# Refining a minibinder against a Dothideomycetes peptidylprolyl isomerase

The surface covered on this fungal peptidylprolyl isomerase is a hydrophobic pocket lined with aromatic side chains. Around it run loops that carry several arginines and a patch of phenylalanine, proline and histidine. An 88-residue minibinder sits over both pocket and rim. None of these binders has been made or assayed, so every structure and binding effect is a prediction.

Target sequence: MGVEKQTINPGNGADKPKKGDDVTMEYTGYLFDSSAKDNKGKKFDSSVGRADFITKIGLGRVIKGWDEGILGNASQEGMSLGEKATLTISSDYGYGSRGFPGHIPPNSSLVFDVELKAINGKTA

Starting binder: SMEEAVNELKKNFNIIALVRLLKKIKEAIKTGKVVKDKIDGKEVEVEIDDKEKKIVKVRIEDENGKISYVYLQYKIEGDDVYFKPVKR

The predicted pose of the binder on its target:
Amino acid sequence: MGVEKQTINPGNGADKPKKGDDVTMEYTGYLFDSSAKDNKGKKFDSSVGRADFITKIGLGRVIKGWDEGILGNASQEGMSLGEKATLTISSDYGYGSRGFPGHIPPNSSLVFDVELKAINGKTA
Amino acid sequence: SMEEAVNELKKNFNIIALVRLLKKIKEAIKTGKVVKDKIDGKEVEVEIDDKEKKIVKVRIEDENGKISYVYLQYKIEGDDVYFKPVKR
């Protein structure tokens, strides 16, 4: 339950976002599907080919799995600048029993490939 | 429908950003006040447009100063709020 982060490419290890920082993310989100390669089912959202996504982090402006996956929690370290990771997110850390009609079914687990491209405008 | 409302909002926002936007729309409905925010680099202003018809207006100003409006009819069922887009 919650979020699990698997690092694909390490970041610089030194620059880590804090609660309230602006983070700039590249991402692709998939519905979790255990029968699909890497559990990546249907793609429901992506920033690839568009502007990178900017948000303040740790403030509930995005799903909980993003806040805790990017900032880290008691069980795992957060991302550092330049890191690419896969976030596997349970439905209660995602869009819950409601989902997003037409895009994310109720009680969906999610898989996100993410890259932390900037913290408060600073790039790797 | 709610799906149609999501599709309309997606013209300006990725799905990941809609968590915050929907919270702000609900806040405007609950309080009756104008709610301002900055979401994904865009300035957002939400207010009730027509209380009798239950229409909320979302004003979106992008980083280039281009202004867009989204009008949503809302329906409150318990703790949930449902939306459908309406045309001006």

The binder's second helix places I16 among target Y27, F53, V62, I63, W66 and F112, and its neighbour I15 against target F44, D45, Y95, F100 and H103. The first helix follows the target loop from F100 to H103, while a binder loop carrying D40 meets target F53 and I54.

Each variant is compared with the parent sequence, meaning the best design up to that point.

## E3Q/N14M/R20K/K23H

With E3Q/N14M/R20K/K23H, predicted affinity decreases sharply. In the parent, binder E3 touches target P101 and G102, loop residue N14 hydrogen-bonds to target Y27 and R50, R20 lies against target R61, and K23 bonds to the target's G60 backbone. Methionine cannot replace asparagine's hydrogen bonds, which may contribute, but the variant yields no reliable complex and no single replacement can be blamed.

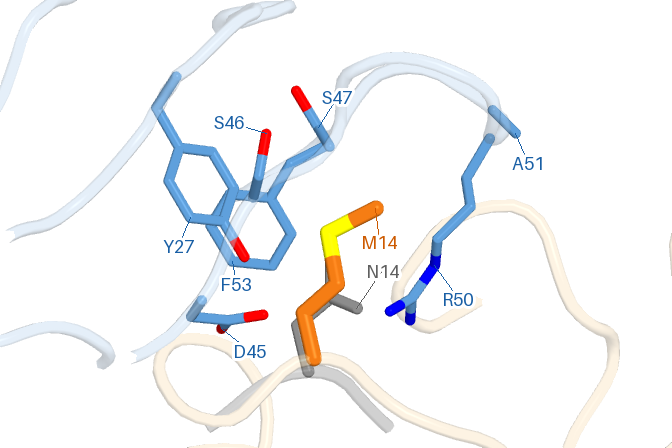
Binder N14M near target Y27, R50 and F53, with the old side chain gray, the new one orange and the target residues blue. Here and below, any dashes link polar atoms that lie close in one sampled model; a bond that most other predictions lack is treated as absent in the text.

## R20Y/D40N

R20Y/D40N makes the modelled interaction much stronger and becomes the parent sequence. In helix 2, tyrosine keeps the contact with target R61 while removing a close pairing of positive charges, a plausible source of the gain. Binder N40, like the aspartate, touches target F53 and hydrogen-bonds to the I54 backbone.

Elsewhere, binder D37 and D80 gain salt bridges to target R61 and R98 respectively, and the K38 backbone bonds to target R61. Hydrogen bonds from binder N14 to target R50 and binder K23 to target G60 are lost. Neither replacement can take sole credit.

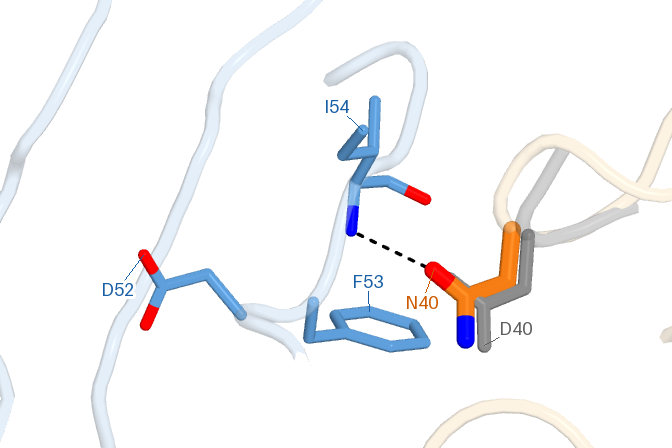
Binder D40N beside target D52, F53 and I54.

## N7H/I16Y

The variant N7H/I16Y ranks far worse and is dropped. Binder N7, in helix 1, normally hydrogen-bonds to target H103, and I16 fills the aromatic pocket. Tyrosine may be too bulky for that space, although the variant cannot be placed on the target with enough certainty to show this.

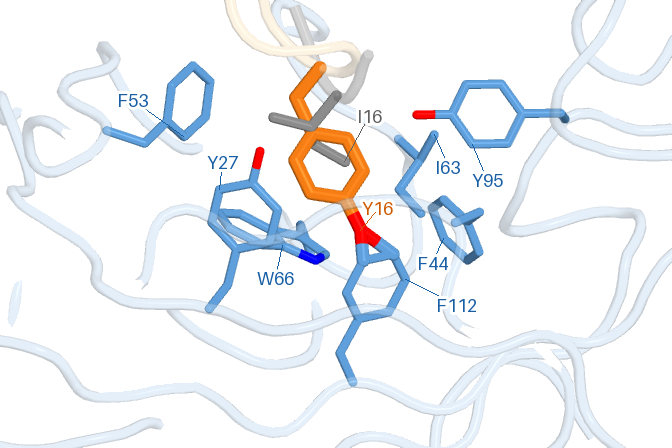
Binder I16Y among target Y27, F53, W66 and F112.

## I16N/N40S

Computed binding goes down with I16N/N40S, so the parent stays. Binder N16 still reaches target Y27, F53 and W66 but loses V62, I63 and F112. Binder S40 touches target F53 without bonding to the I54 backbone. Burying a polar amide and losing that bond could each be costly, even though binder N14 regains its bond to target R50.

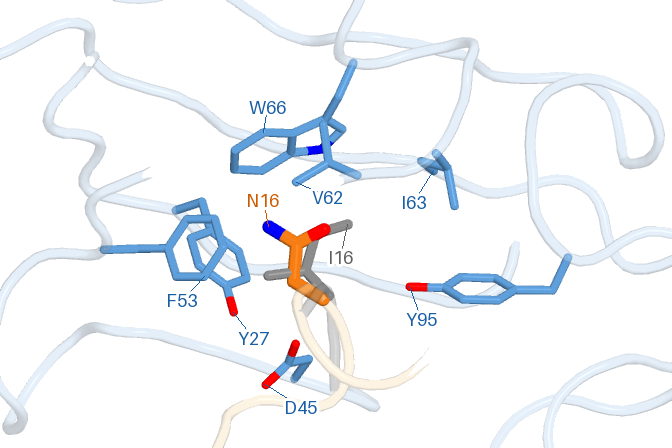
Binder I16N with target Y27, F53, V62, I63 and W66.

## I16V

I16V leaves predicted affinity about the same, and isoleucine is retained. The shorter valine keeps target Y27, F53 and F112 and the backbone hydrogen bond to D45, while giving up V62, I63 and W66. Apparently the pocket need not be completely filled by a nonpolar occupant.

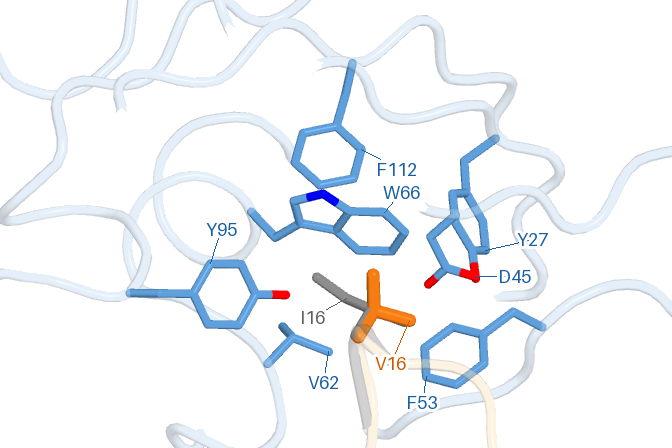
Binder I16V with target Y27, F53, V62, W66 and F112.

## E3D/N40R

The predicted effect of E3D/N40R is strongly negative. Aspartate shortens the binder side chain that meets target P101 and G102. Arginine puts a long, charged group where binder N40 fits against target F53 and I54. Either could disturb the fit, and no dependable bound structure emerges to tell them apart.

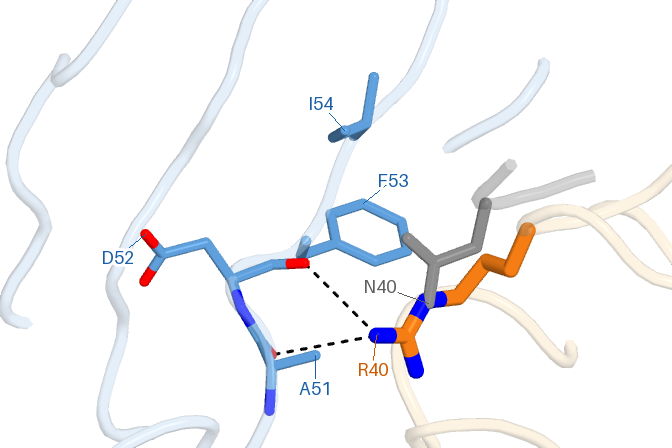
Binder N40R next to target D52, F53 and I54.

## I15L

I15L ranks about level with the parent and is not carried forward. Leucine preserves the contacts with target F44, D45, F100 and H103, including the backbone hydrogen bond to D45, and adds I104. This site seems to accept either branching pattern in a hydrophobic side chain of this size.

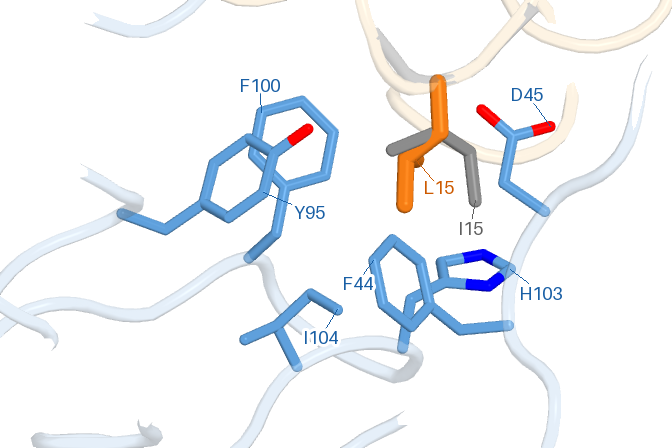
Binder I15L among target F44, D45, F100, H103 and I104.

## Y20H

Predicted affinity increases with Y20H, which joins the parent sequence. Histidine rests against target R61 as tyrosine does, but the two backbones now share a hydrogen bond. Binder V19 trades target Y95 for R61 and V62, and binder N14 recovers its bond to target R50.

Binder I16 loses touch with target F112, and binder D37 loses its salt bridge to R61. The smaller ring may let helix 2 settle closer to this target loop, outweighing those losses.

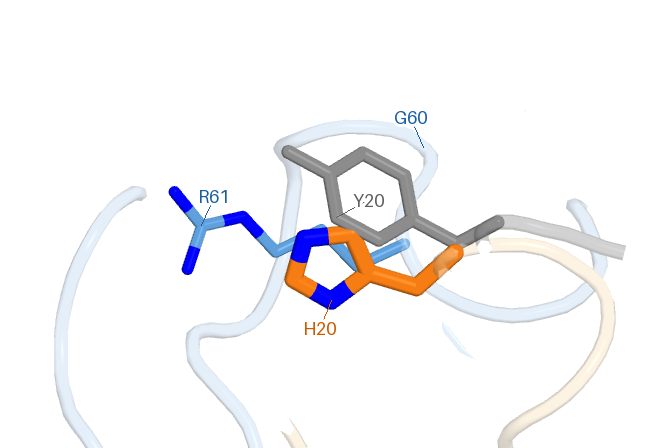
Binder Y20H beside target G60 and R61.

## E3T/N14W/I16Y/H20Q

Under E3T/N14W/I16Y/H20Q, the modelled interaction gets much weaker. Large aromatics replace both binder N14, which bonds to target Y27 and R50, and the pocket residue I16. The other replacements alter residues facing target P101 and R61. Crowding is a reasonable guess, but there is no trustworthy complex to confirm it.

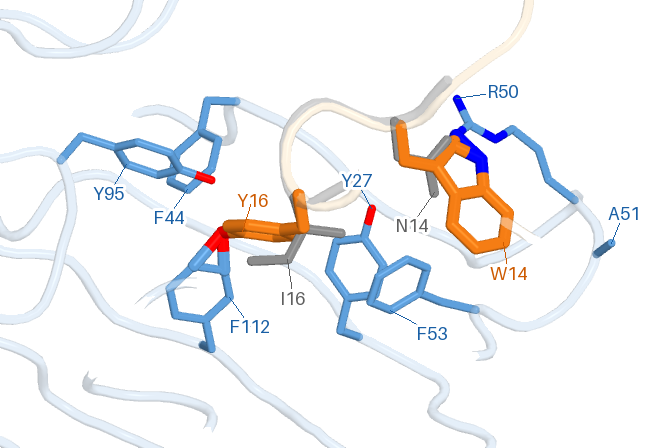
Binder I16Y and N14W with target Y27, R50, F53 and F112.

## I15Y/I16H

I15Y/I16H sends computed binding steeply down. Binder Y15 gains a hydrogen bond to target H103 and exchanges Y95 for I104. Binder H16 touches the pocket broadly but loses the backbone bond to target D45, while binder K10 and A17 lose target H103 and F53 respectively. The more polar rings probably seat the helix poorly, so extensive contact alone is a weak guide to fit.

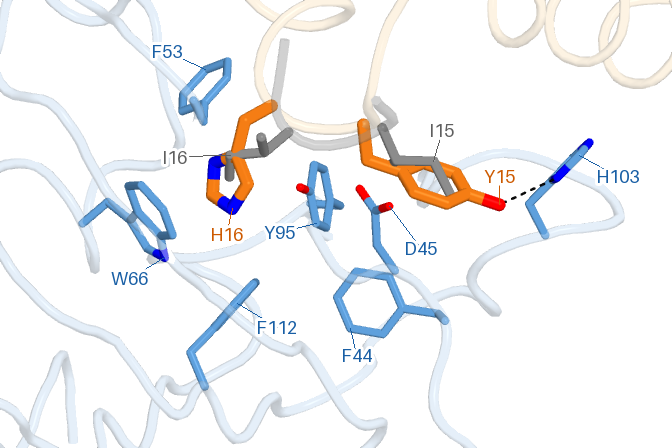
Binder I16H and I15Y among target F44, D45, F53, W66 and H103.

## K10A/H20Y/K38I/N40D

K10A/H20Y/K38I/N40D, which reverses two accepted replacements, ranks far worse. Binder A10 no longer reaches target H103. Binder Y20 still hydrogen-bonds to target R61, but the backbone-to-backbone link disappears, as do the contacts of binder V19 with R61 and binder I15 with target Y95.

Binder D40 keeps the asparagine's contacts while adding a charge. A backbone bond from binder I38 in strand 1 and a salt bridge from D37, both to target R61, evidently do not compensate. How the loss divides among the replacements is unclear.

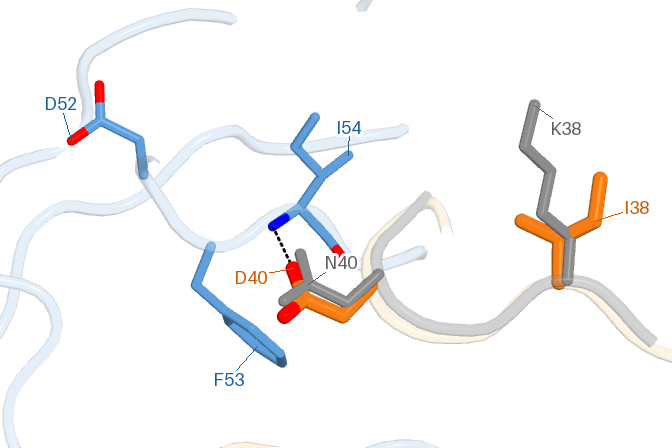
Binder N40D and K38I, shown with target D52, F53 and I54.

## V6I/G41E/V56I/V81I

The predicted effect of V6I/G41E/V56I/V81I is positive, and all four enter the parent sequence. In helix 1, binder V6 touches target H103, whereas the larger I6 lies against F100 and P101, a good match for a hydrophobic side chain. Binder loop residue E41 reaches target I54, where glycine has no lasting contact. Strand positions 56 and 81 make no persistent target contact before or after. Broader coverage of the rim may explain the gain, though effects within the binder's fold are also possible.

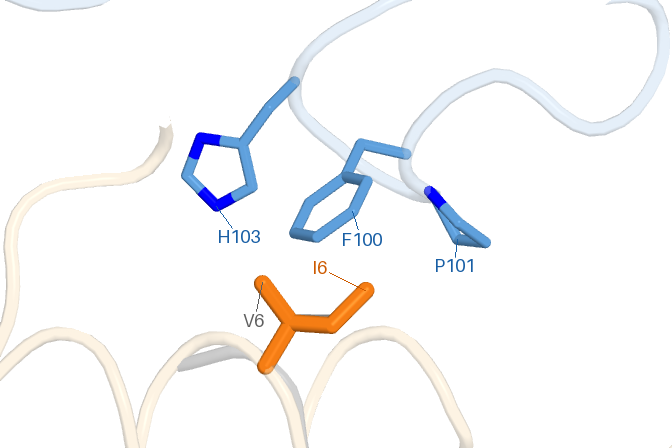
Binder V6I near target F100, P101 and H103.

## I15M/I16W

Predicted affinity decreases greatly with I15M/I16W. The parent's isoleucines occupy neighbouring hydrophobic sites, and both bond to target D45 through their backbones. The variant has no convincing bound arrangement. Tryptophan is probably too large for the pocket, but methionine's part is not isolated.

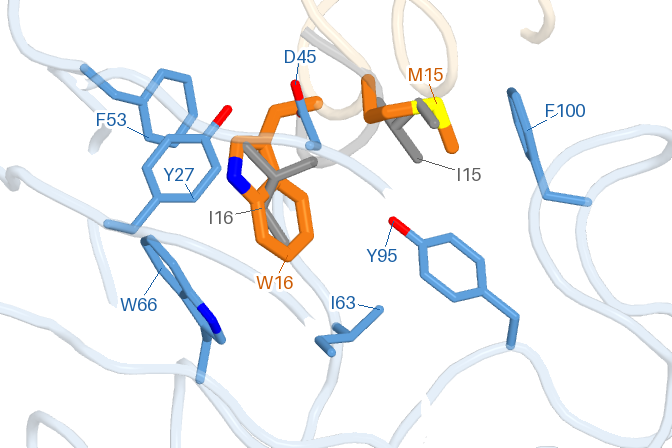
Binder I16W and I15M among target Y27, D45, F53, W66 and F100.

## A17T

A17T alone makes the modelled interaction much weaker. This helix 2 position touches target F53 with either side chain, but its neighbours rearrange. Binder V19 leaves target R61 and V62 for Y95 and F100, binder I16 picks up target F112, and binder H20 loses its backbone link to R61. This undoes much of what accompanies Y20H, suggesting that the branched threonine nudges the helix out of position.

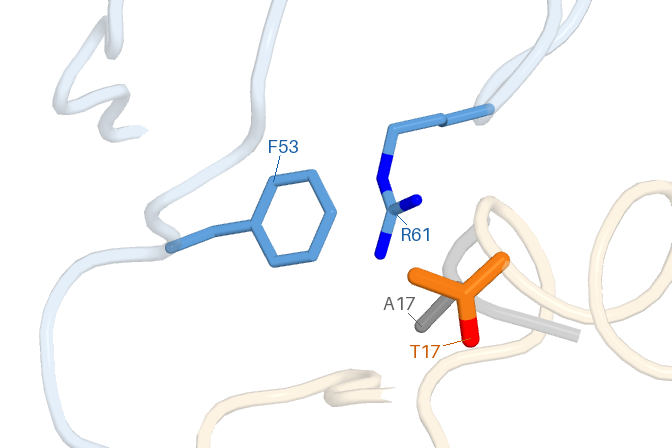
Binder A17T with target F53 and R61.

## H20Q/K23S

H20Q/K23S ranks worse than the parent. Binder Q20 touches target R61 without the bond between backbones. Binder K23, which in this parent again bonds to the target's G60 backbone, becomes a serine with no stable contact. Binder D37 and K38 regain their links to target R61, but these seem not to make up for the looser hold of helix 2.

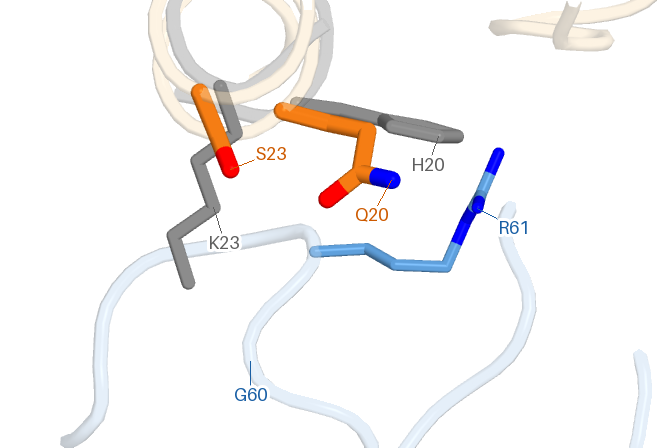
Binder H20Q and K23S beside target G60 and R61.

## K10A

Computed binding is essentially unchanged by K10A, and lysine stays. Alanine gives up the contact with target H103, while target Y95 passes from binder I15 to V19. The lysine contact appears dispensable, which suggests that the large loss with K10A/H20Y/K38I/N40D depends on its other replacements.

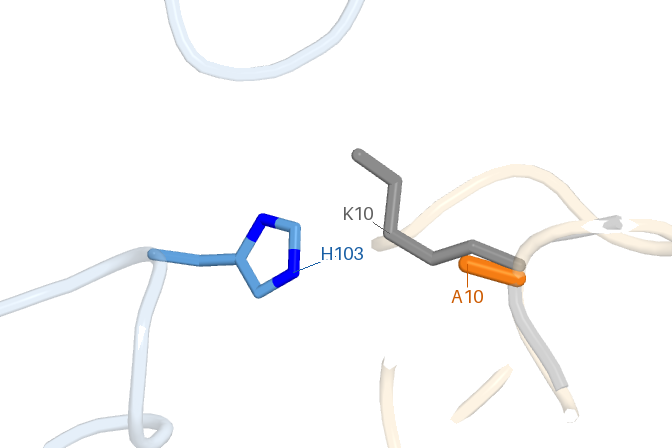
Binder K10A near target H103.

## K24I

The predicted effect of K24I is roughly neutral, and it is not adopted. Although this binder position lies in helix 2, neither side chain consistently meets the target, which probably explains why exchanging a charge for a hydrophobic group matters so little.

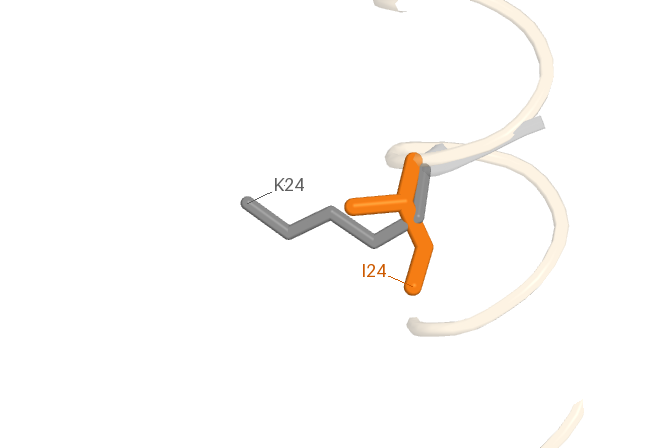
Binder K24I, with no target residue close enough to be drawn.

## N14D/A17V

With N14D/A17V, predicted affinity decreases markedly. Binder D14 keeps a hydrogen bond to target Y27 and forms a salt bridge with R50, but it also brings its negative charge close to target D45. Binder V17 still touches target F53, while I16 loses target Y27 and its backbone bond to D45. Repulsion may contribute, as may branching at position 17, echoing A17T.

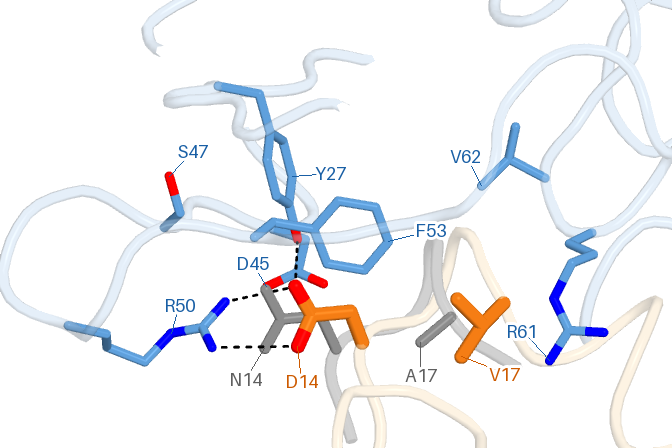
Binder N14D and A17V among target Y27, D45, R50 and F53.

## The resulting design

The best design overall carries V6I/R20H/D40N/G41E/V56I/V81I. It ranks far better than the starting binder, and its interface is predicted with confidence.

Final binder: SMEEAINELKKNFNIIALVHLLKKIKEAIKTGKVVKDKINEKEVEVEIDDKEKKIIKVRIEDENGKISYVYLQYKIEGDDIYFKPVKR

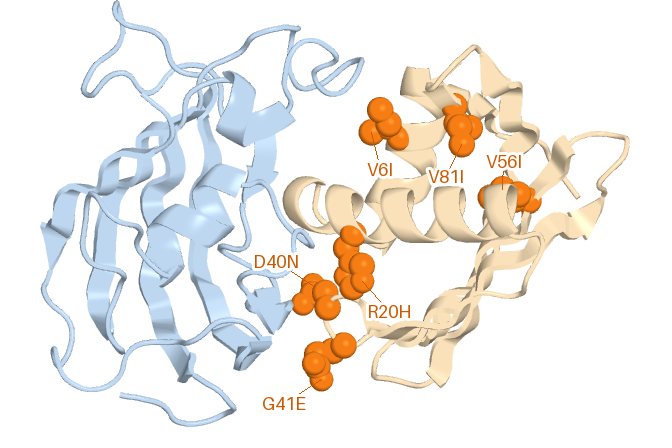
The whole final complex, with the target pale blue, the binder pale orange and the side chains that differ from the start as orange spheres.

## What this target wants from a binder

At the centre, the predictions favor medium-sized aliphatic side chains at binder positions 15 and 16, with both backbones bonded to target D45. Isoleucine suits both, and leucine at 15 or valine at 16 does about as well. Every variant with an aromatic or polar residue at 16 ranks worse, though each carries other replacements too. Alongside, the models prefer a small alanine at 17 and a neutral asparagine at 14 that bonds to target Y27 and R50.

On the rim, they favor histidine at binder position 20, linked by its backbone to target R61, with lysine at 23 reaching target G60 and asparagine at 40 bonding to target I54. Binder I6 and E41 extend the interface as part of a favorable group, while K10 and K24 appear to matter little.

The predictions argue against bulk or polarity in the pocket, branching at binder position 17, and like charges beside target D45 or R61. An added salt bridge seems a poor trade when helix 2 loses its backbone hydrogen bonds to the target.